Changes to a minibinder against a bacterial DUF2089 domain-containing protein

The target is a bacterial DUF2089 domain-containing protein, or possibly one domain of it: MRLPSKCPSCGEMLEITELRCPKCGTVVRGHYRLSRFLTLSPEEENFLLIFLISRGNLKEVQERLGISYPTAKARLEELLVSLGLYEEKAKNPLIKEILEKLERGEITSKEAIKLIKEVKKNG

The starting binder has 79 residues: MSRLEEKLSELRELKREFREVIRRYREYGDKKAGIRLARIFILIFIDFLDDDDDDDEVDELIAEFIDEMIELFRKLRKS

Structure prediction before any mutation:
């Protein structure tokens, strides 16, 4: 049975205040934060395990799970966000500017695609 | 010959996966994380532009997804 990680009333992250040894009954009390891994869904846990068994090879992940490569890539990004390990991949300042203009409505999605293709050809 | 059809099928499947992930974040709480994921997913679709430079169908699928994510950003900023 899975350990709950969030308060059912307010959604705040729970903490552990007591641990008990099942052999001798010793009780350890404190204020212990939950490991980020305890917050993963069963599906995310299984993906993480398959990723590790595959030694990070997404081709092996897709074969083991019977999913497409783009789907495996999407699940990896979801897992990284769930673990709080995400990072911005758009470090190219030209692509970042294009996406910002897109979000502000200054260019259309089709214009953004054309501009991004030009940046990638030059880089 | 079927490489384009496979690429389109993969893009459509990925589009469905991204919509479902974003829907979960929108419904179950962390809107900030959902916005970050939507931006990451746009970047993943843009990687498809690197591998193939020829077909309007790929560009249209990617544009459609981008339009969906931009509409999501606008809705979240108003709430």
């Amino acid at each position: 049975m899975r350990l709950p990680s969030k308060c059912p009333s307010c959604g705040e992250m729970l903490e552990i205040t007591e641990l008990r040894c099942p052999k001798c009954g010793t009780v350890v009390r404190g204020h212990y934060r939950l490991s980020r891994f305890l917050t993963l869904s069963p599906e995310e846990e299984n993906f993480l395990l398959i990723f590790l068994i595959s030694r990070g090879n997404l081709k092996e992940v897709q074969e083991r799970l019977g999913i497409s490569y783009p789907t495996a890539k999407a699940r990896l990004e979801e897992l990284l966000v769930s673990l709080g390990l995400y990072e911005e991949k758009a470090k190219n300042p030209l692509i970042k500017e294009i996406l910002e203009k897109l979000e502000r409505g200054e260019i259309t999605s089709k214009e953004a695609i054309k501009l991004i293709k030009e940046v990638k050809k030059n880089g | 010959m079927s490489r384009l059809e496979e690429k389109l099928s993969e893009l459509r499947e990925l589009k469905r996966e991204f919509r479902e992930v974003i829907r979960r974040y929108r419904e179950y709480g962390d809107k900030k994380a959902g916005i970050r994921l939507a931006r990451i997913f746009i970047l993943i679709f843009i990687d498809f532009l690197d591998d193939d430079d020829d077909d309007d169908e790929v560009d249209e699928l990617i544009a459609e997804f981008i339009d969906e994510m931009i509409e999501l950003f606008r809705k979240l900023r108003k709430s």

Every structure and every effect on binding described here comes from computation, not from experiment.

Round 1 gives the binder lysine in place of Glu17 and phenylalanine in place of Tyr25 on helix 1, and methionine in place of Arg39 on helix 2. Glu17 and Arg39 form salt bridges with the target's Arg75 and Glu103 respectively, and Tyr25 hydrogen-bonds to its Ser82. Once these changes are in the sequence, predicted affinity is lower, and they are dropped. The variant cannot be placed reliably on the target, so the cause is uncertain, though each change removes a polar partner.

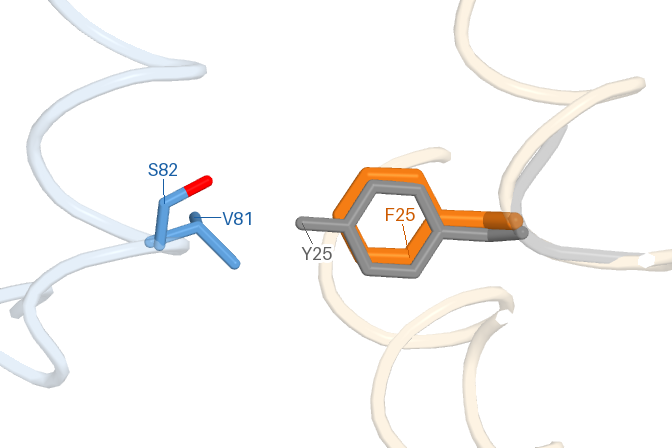
Phenylalanine in place of Tyr25, overlaid on the earlier pose near target Val81 and Ser82, with the old side chain gray, the new one orange and target residues blue. In every panel, a dashed line is a polar contact in that particular model; a bond that most other predictions lack is treated as absent in the text.

Round 2 tries aspartate in place of Glu17, which lies against target Thr71 as well as pairing with Arg75. Predicted binding persists about unchanged, and the starting design stays. The shorter acid hydrogen-bonds to target Ser68 and Thr71, perhaps making up for helix 1's lost links to target Arg75, Glu78 and Ser82.

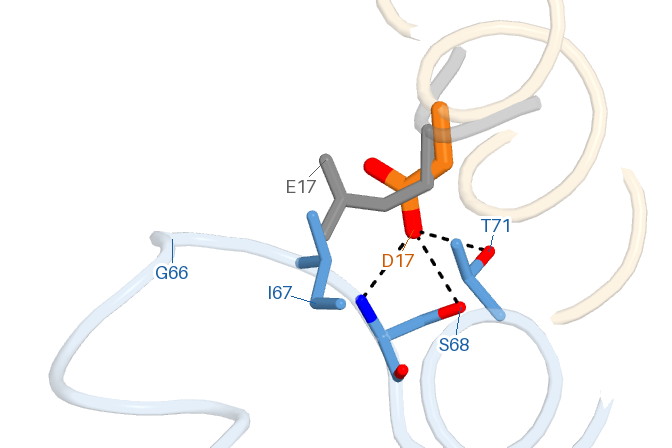
Aspartate in place of Glu17 near target Ile67, Ser68 and Thr71, with the old binder overlaid on the new pose.

Round 3 combines phenylalanine in place of Leu14, aspartate in place of Arg39 and lysine in place of Asp67, one on each helix. On the target, Leu14 touches Pro70 and Thr71, Arg39 pairs with Glu103, and Asp67 hydrogen-bonds to Ser109. The prediction classes the set as roughly affinity-neutral, and it is not kept. Phe14 still meets target Pro70, while Lys67 only grazes Ser109. Asp39 finds target Lys91, which may explain why reversing that charge is tolerated.

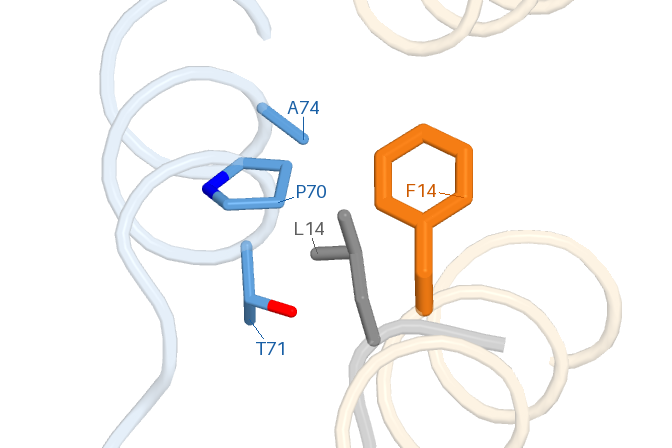
Phenylalanine in place of Leu14, beside target Pro70, Thr71 and Ala74.

Round 4 puts alanine in place of Ile46 on helix 2 and isoleucine in place of Leu49 in the following loop. Ile46 rests on target Ile116, and Leu49 on target Ile113 and Lys117. With this pair, the modelled binder appears to bind more tightly, and it becomes the best design so far. Ile49 now covers all three target residues and joins position 46 in making a backbone hydrogen bond to target Lys120. The loop probably sits more snugly, though neither change is tested alone.

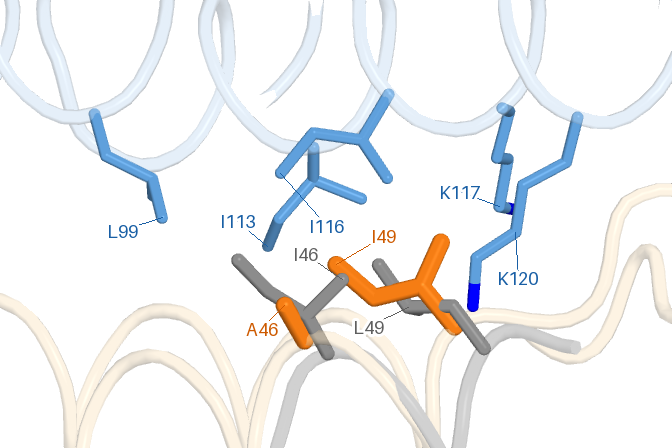
Isoleucine in place of Leu49 and alanine in place of Ile46, with target Leu99, Ile113, Ile116, Lys117 and Lys120.

Round 5 places glutamate at that same Ile49 site, against target Ile113, Ile116 and Lys117. Adding it is expected to make binding weaker, so isoleucine stays. No dependable structure emerges, but a charged group is likely a poor match for two target isoleucines.

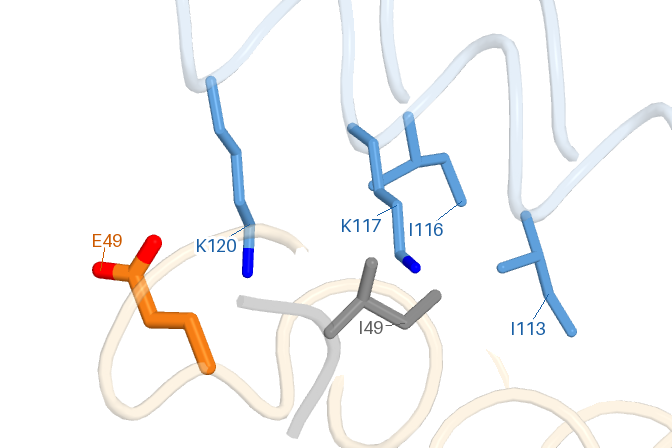
Glutamate in place of Ile49, overlaid on the earlier pose near target Ile113, Ile116, Lys117 and Lys120.

Round 6 tries methionine in place of Leu37, which reaches from helix 2 to target Glu78 and Val81. Once it is in the sequence, computed affinity is higher, and the change is carried forward. Its partners are the same, so the contacts do not explain the gain; the flexible, unbranched chain may simply fit better.

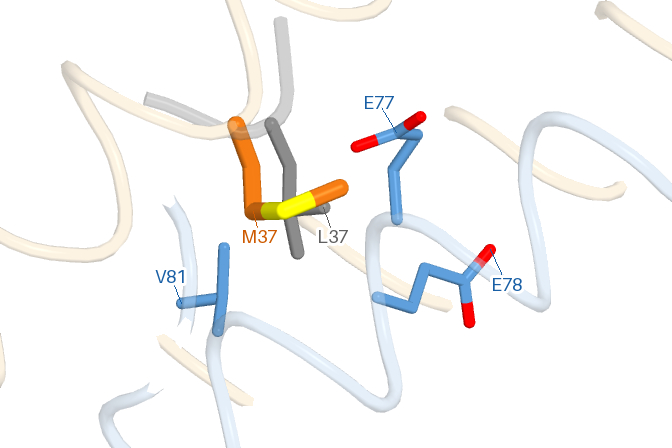
Methionine in place of Leu37, beside target Glu77, Glu78 and Val81.

Round 7 puts phenylalanine in place of Ile66 on helix 3, where it meets target Leu102, Ser109 and Ile113. For this variant, predicted binding improves, and Phe66 is kept. The ring touches the same residues and plausibly fills this largely nonpolar patch more fully. The binder's Asp67 also gains a backbone hydrogen bond with target Ser109.

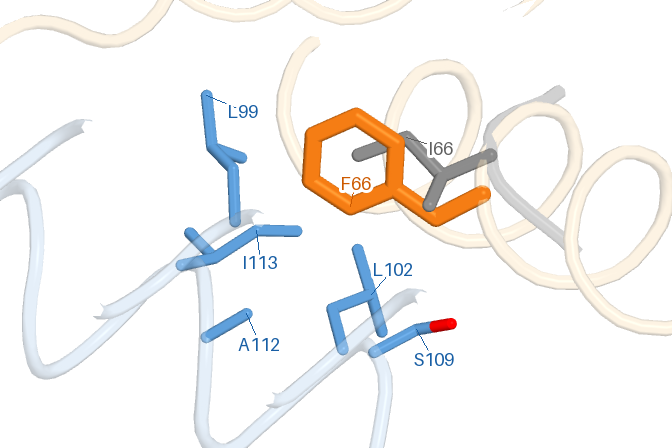
Phenylalanine in place of Ile66, among target Leu99, Leu102, Ser109, Ala112 and Ile113.

Round 8 tests leucine in place of Glu10, a helix 1 residue lying against target Ser68 and Pro70. The computed verdict is affinity-reducing, and glutamate remains. Leucine only brushes Ser68 and no longer reaches Pro70, suggesting that its nonpolar surface finds little to cover.

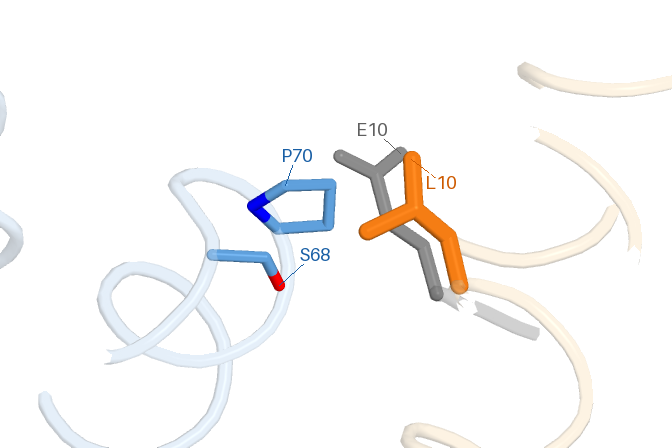
Leucine in place of Glu10, near target Ser68 and Pro70.

Round 9 brings tryptophan in place of Asp53 in the loop, with leucine in place of Asp67 and histidine in place of Arg77 on helix 3. On the target, Asp53 skims Lys117, Asp67 hydrogen-bonds to Ser109, and Arg77 pairs with Glu103. With these, the binder is predicted to bind far less tightly, and all are discarded. None of the new residues holds a lasting contact, and the binder shifts on the target. Losing two polar links from helix 3 may contribute, but the effects cannot be separated.

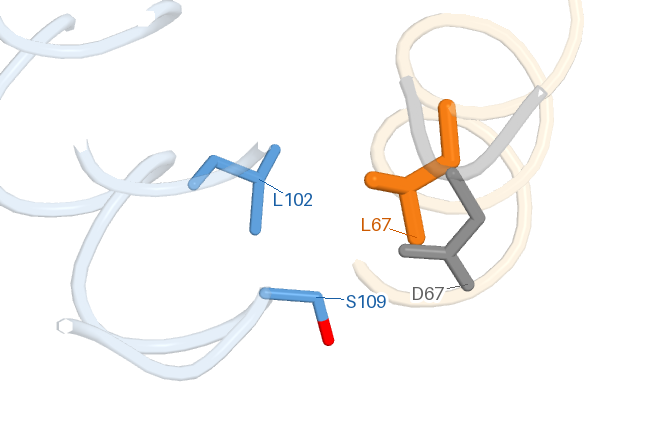
Leucine in place of Asp67, near target Leu102 and Ser109.

Round 10 pairs methionine in place of Leu14, which sits on target Pro70, with serine in place of Ala63, a helix 3 residue just within reach of target Ser109 and Ile113. Adding them is expected to make binding much weaker, and neither is kept. Their own contacts hardly change and explain little. The binder's Glu13, however, loses hydrogen bonds to target Ser68 and Thr71, so the cost may be indirect.

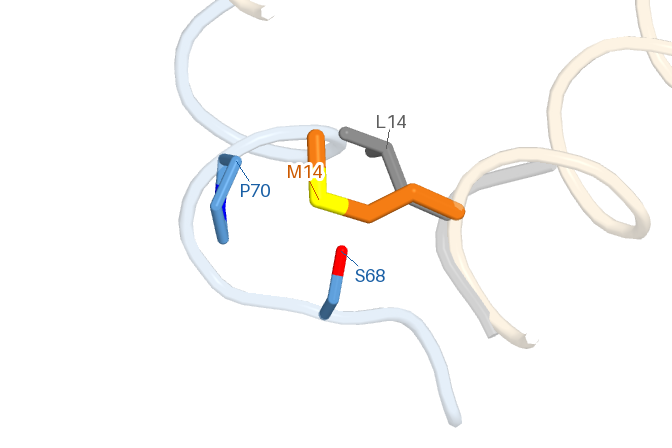
Methionine in place of Leu14 near target Ser68 and Pro70, with the old binder overlaid on the new pose.

Round 11 uses leucine in place of Phe48 on helix 2 and arginine in place of Phe73 on helix 3. The rings rest on target Pro70 and Glu103 respectively. Once both are replaced, predicted affinity is lower, and the pair is dropped. Leu48 still touches Pro70, and Arg73 adds a salt bridge to Glu103. That bridge may not repay the loss of aromatic surface, though either change could be responsible.

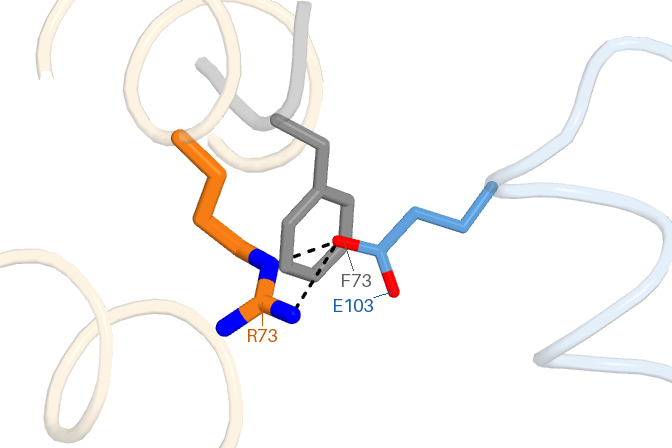
Arginine in place of Phe73, beside target Glu103.

Round 12 introduces arginine in place of Ala33, a helix 2 residue with no consistent target contact. For this variant, modelled binding improves, making it the best design so far. Arg33 forms a salt bridge with target Glu44, lies along target Val81 and Ser82, and hydrogen-bonds to the serine. Its length and charge seem to recruit surface that alanine cannot reach.

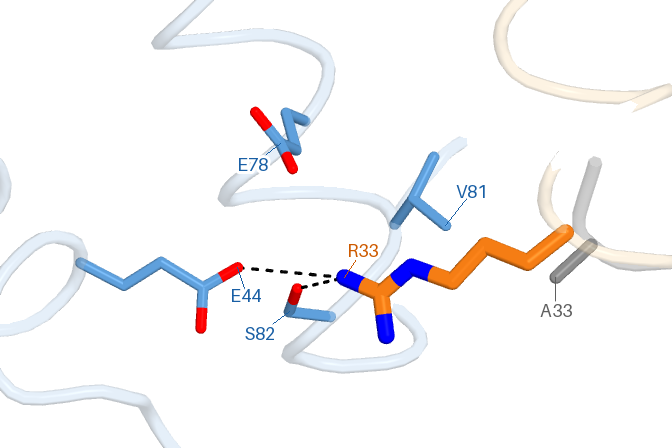
Arginine in place of Ala33, with target Glu44, Glu78, Val81 and Ser82.

Round 13 puts glycine in place of that Arg33, the partner of target Glu44, Val81 and Ser82. The change is computed to be affinity-reducing, so arginine stays. All three contacts vanish, which supports a role for the long side chain, and glycine may also loosen the helix.

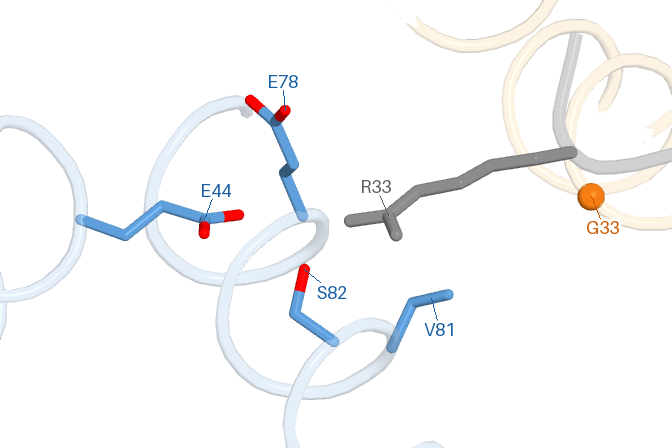
Glycine in place of Arg33, with target Glu44, Glu78, Val81 and Ser82.

Round 14 tries asparagine in place of Phe73, which leans on target Glu103. With it, the modelled binder appears to bind about as tightly, and phenylalanine is retained. Asn73 makes no persistent contact, while the binder's Arg39 gains a salt bridge to target Glu88. The ring seems dispensable, perhaps because other contacts compensate.

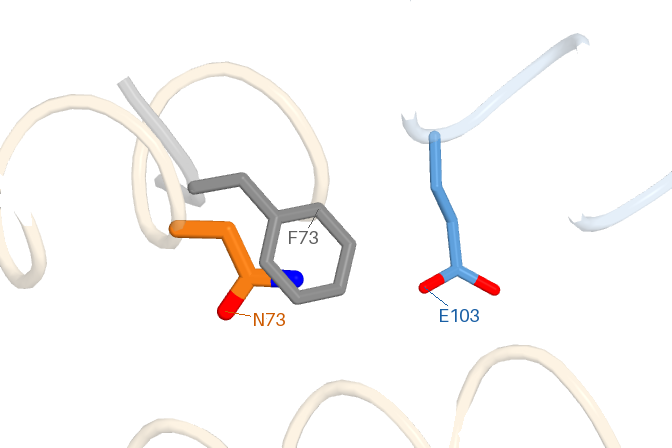
Asparagine in place of Phe73, near target Glu103.

Round 15 tests methionine in place of Glu60, which forms a salt bridge from helix 3 to target Lys110. Adding it should make little difference to predicted binding, and it is not adopted. Methionine finds no regular partner, so the bridge probably contributes little, as is common for ion pairs exposed to water.

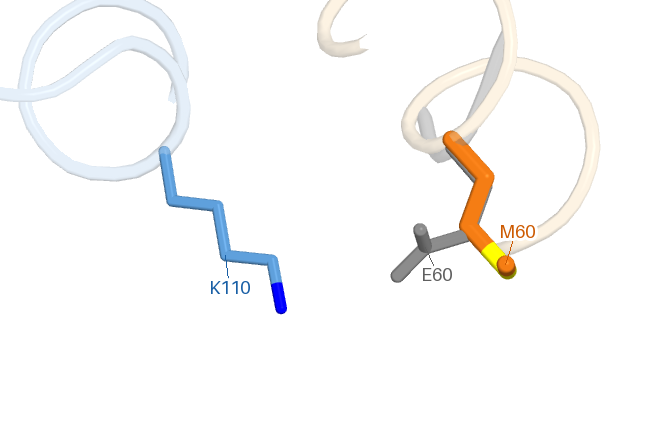
Methionine in place of Glu60, near target Lys110.

Round 16 puts tyrosine in place of Glu13 on helix 1. The glutamate touches target Ile67 and hydrogen-bonds to target Thr71 and to both the backbone and side chain of target Ser68. Once tyrosine is in the sequence, computed affinity is far lower, and Glu13 stays. The ring still meets Ile67 and Ser68, but its only hydrogen bond goes to the backbone of target Gly66. A compact carboxylate can accept several bonds at once, which tyrosine apparently cannot match here.

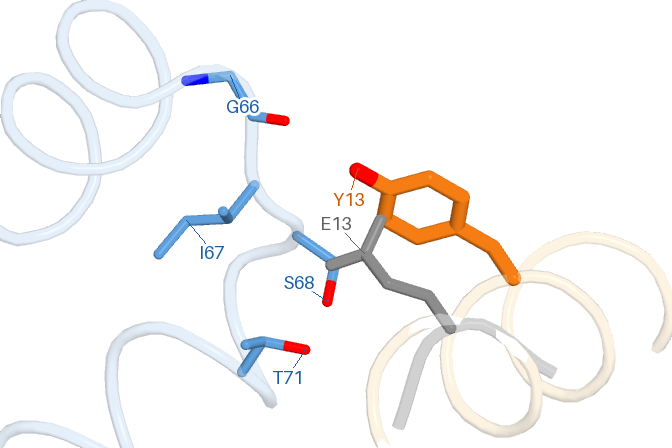
Tyrosine in place of Glu13, with target Gly66, Ile67, Ser68 and Thr71.

Round 17 tries asparagine in place of Arg24, a helix 1 residue paired with target Glu78. For this variant, predicted binding deteriorates sharply, and the change is dropped. Short, neutral Asn24 merely grazes target Glu43, and the binder's Glu10 and Glu13 lose contacts around target Ser68. The Glu78 bridge also disappears in round 2 with no net cost, so the wider disturbance of helix 1 may be part of the reason.

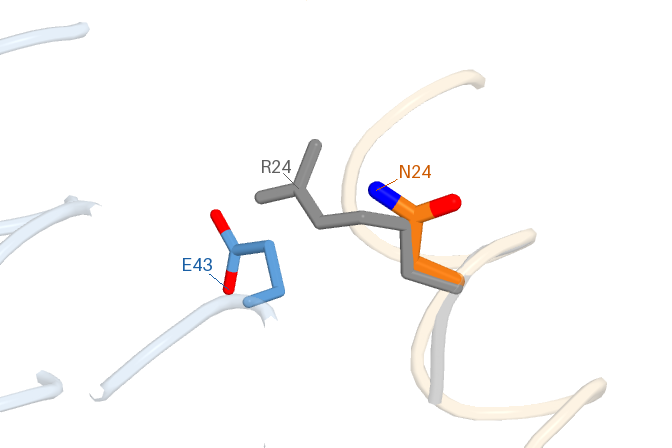
Asparagine in place of Arg24 near target Glu43, with the old binder overlaid on the new pose.

Round 18 combines asparagine in place of Ile44, a helix 2 residue against target Lys73 and Ala74, with arginine in place of Phe73, against target Glu103. The pair is predicted to be about affinity-neutral and is not kept. Asn44 hydrogen-bonds to target Lys73 and Glu77, and Arg73 pairs with target Glu103, so polar contacts may offset lost packing. This hints that leucine at 48 is the costlier change in round 11, without proving it.

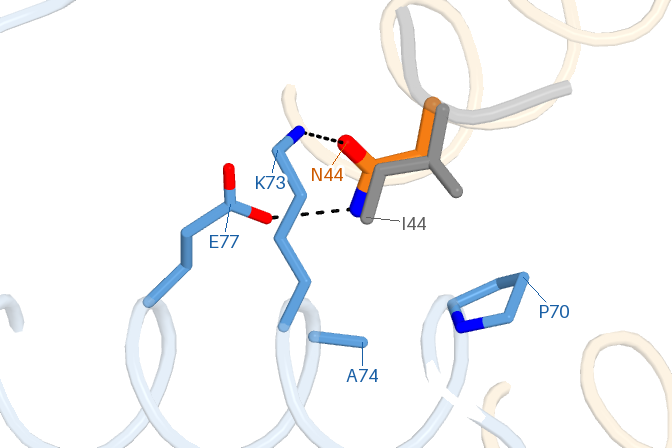
Asparagine in place of Ile44, among target Pro70, Lys73, Ala74 and Glu77.

Round 19 brings phenylalanine in place of Glu17, lysine in place of Arg24 and methionine in place of Phe48. Glu17 touches target Thr71 and pairs with target Arg75, but sits near the like charge of target Glu78. Arg24 pairs with that Glu78, and Phe48 covers target Pro70. With all three changes, the binder is predicted to bind more tightly, and they are kept. Phe17 spreads over target Thr71, Ala74 and Arg75, Lys24 bridges target Glu44 and Glu78, and Met48 stays on Pro70. Broader packing, less repulsion and the extra salt bridge could each help, but no single change can be credited.

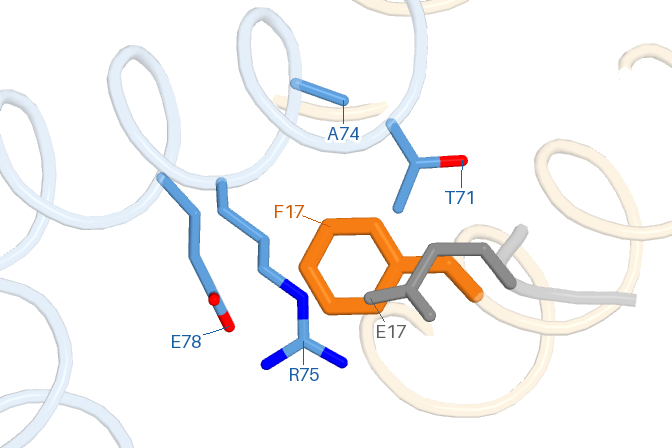
Phenylalanine in place of Glu17, with target Thr71, Ala74, Arg75 and Glu78.

This gives the best design overall, predicted to bind far better than the starting one: MSRLEEKLSELRELKRFFREVIRKYREYGDKKRGIRMARIFILIFADMIDDDDDDDEVDELIAEFFDEMIELFRKLRKS

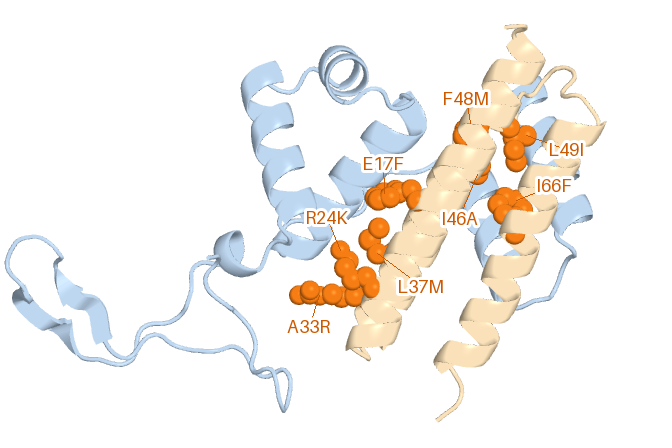
The final complex, with the target pale blue, the binder pale orange and side chains that differ from the start as orange spheres.

Against this target, the predictions favor well-fitted nonpolar side chains on two patches. On the one spanning target Leu99 to Ile116, they favor phenylalanine at binder position 66 and isoleucine at 49 together with alanine at 46. On the one around target Val81, they favor methionine at 37. Target Pro70 also stays covered by the binder's Leu14 and Met48, the latter supported only in combination with Phe17 and Lys24.

Among polar positions, the predictions favor the binder's Glu13 for its hydrogen bonds to target Ser68 and Thr71, with Glu10 alongside. They also favor long, positive side chains at binder positions 24 and 33, near target Glu78 and Glu44, although Arg33's contacts are not evident in the final model. The binder's Asp67 and Arg77 keep polar links to target Ser109 and Glu103, but their individual worth is untested, while positions 60 and 73 look tolerant.

The changes to avoid, on these predictions, are an acid at binder position 49, leucine at 10, tyrosine at 13, a short neutral residue at 24 or 33, and methionine at 14 combined with serine at 63. Sets that strip out several polar partners at once also tend to fare poorly, yet a single salt bridge gained or lost is an unreliable guide to predicted affinity.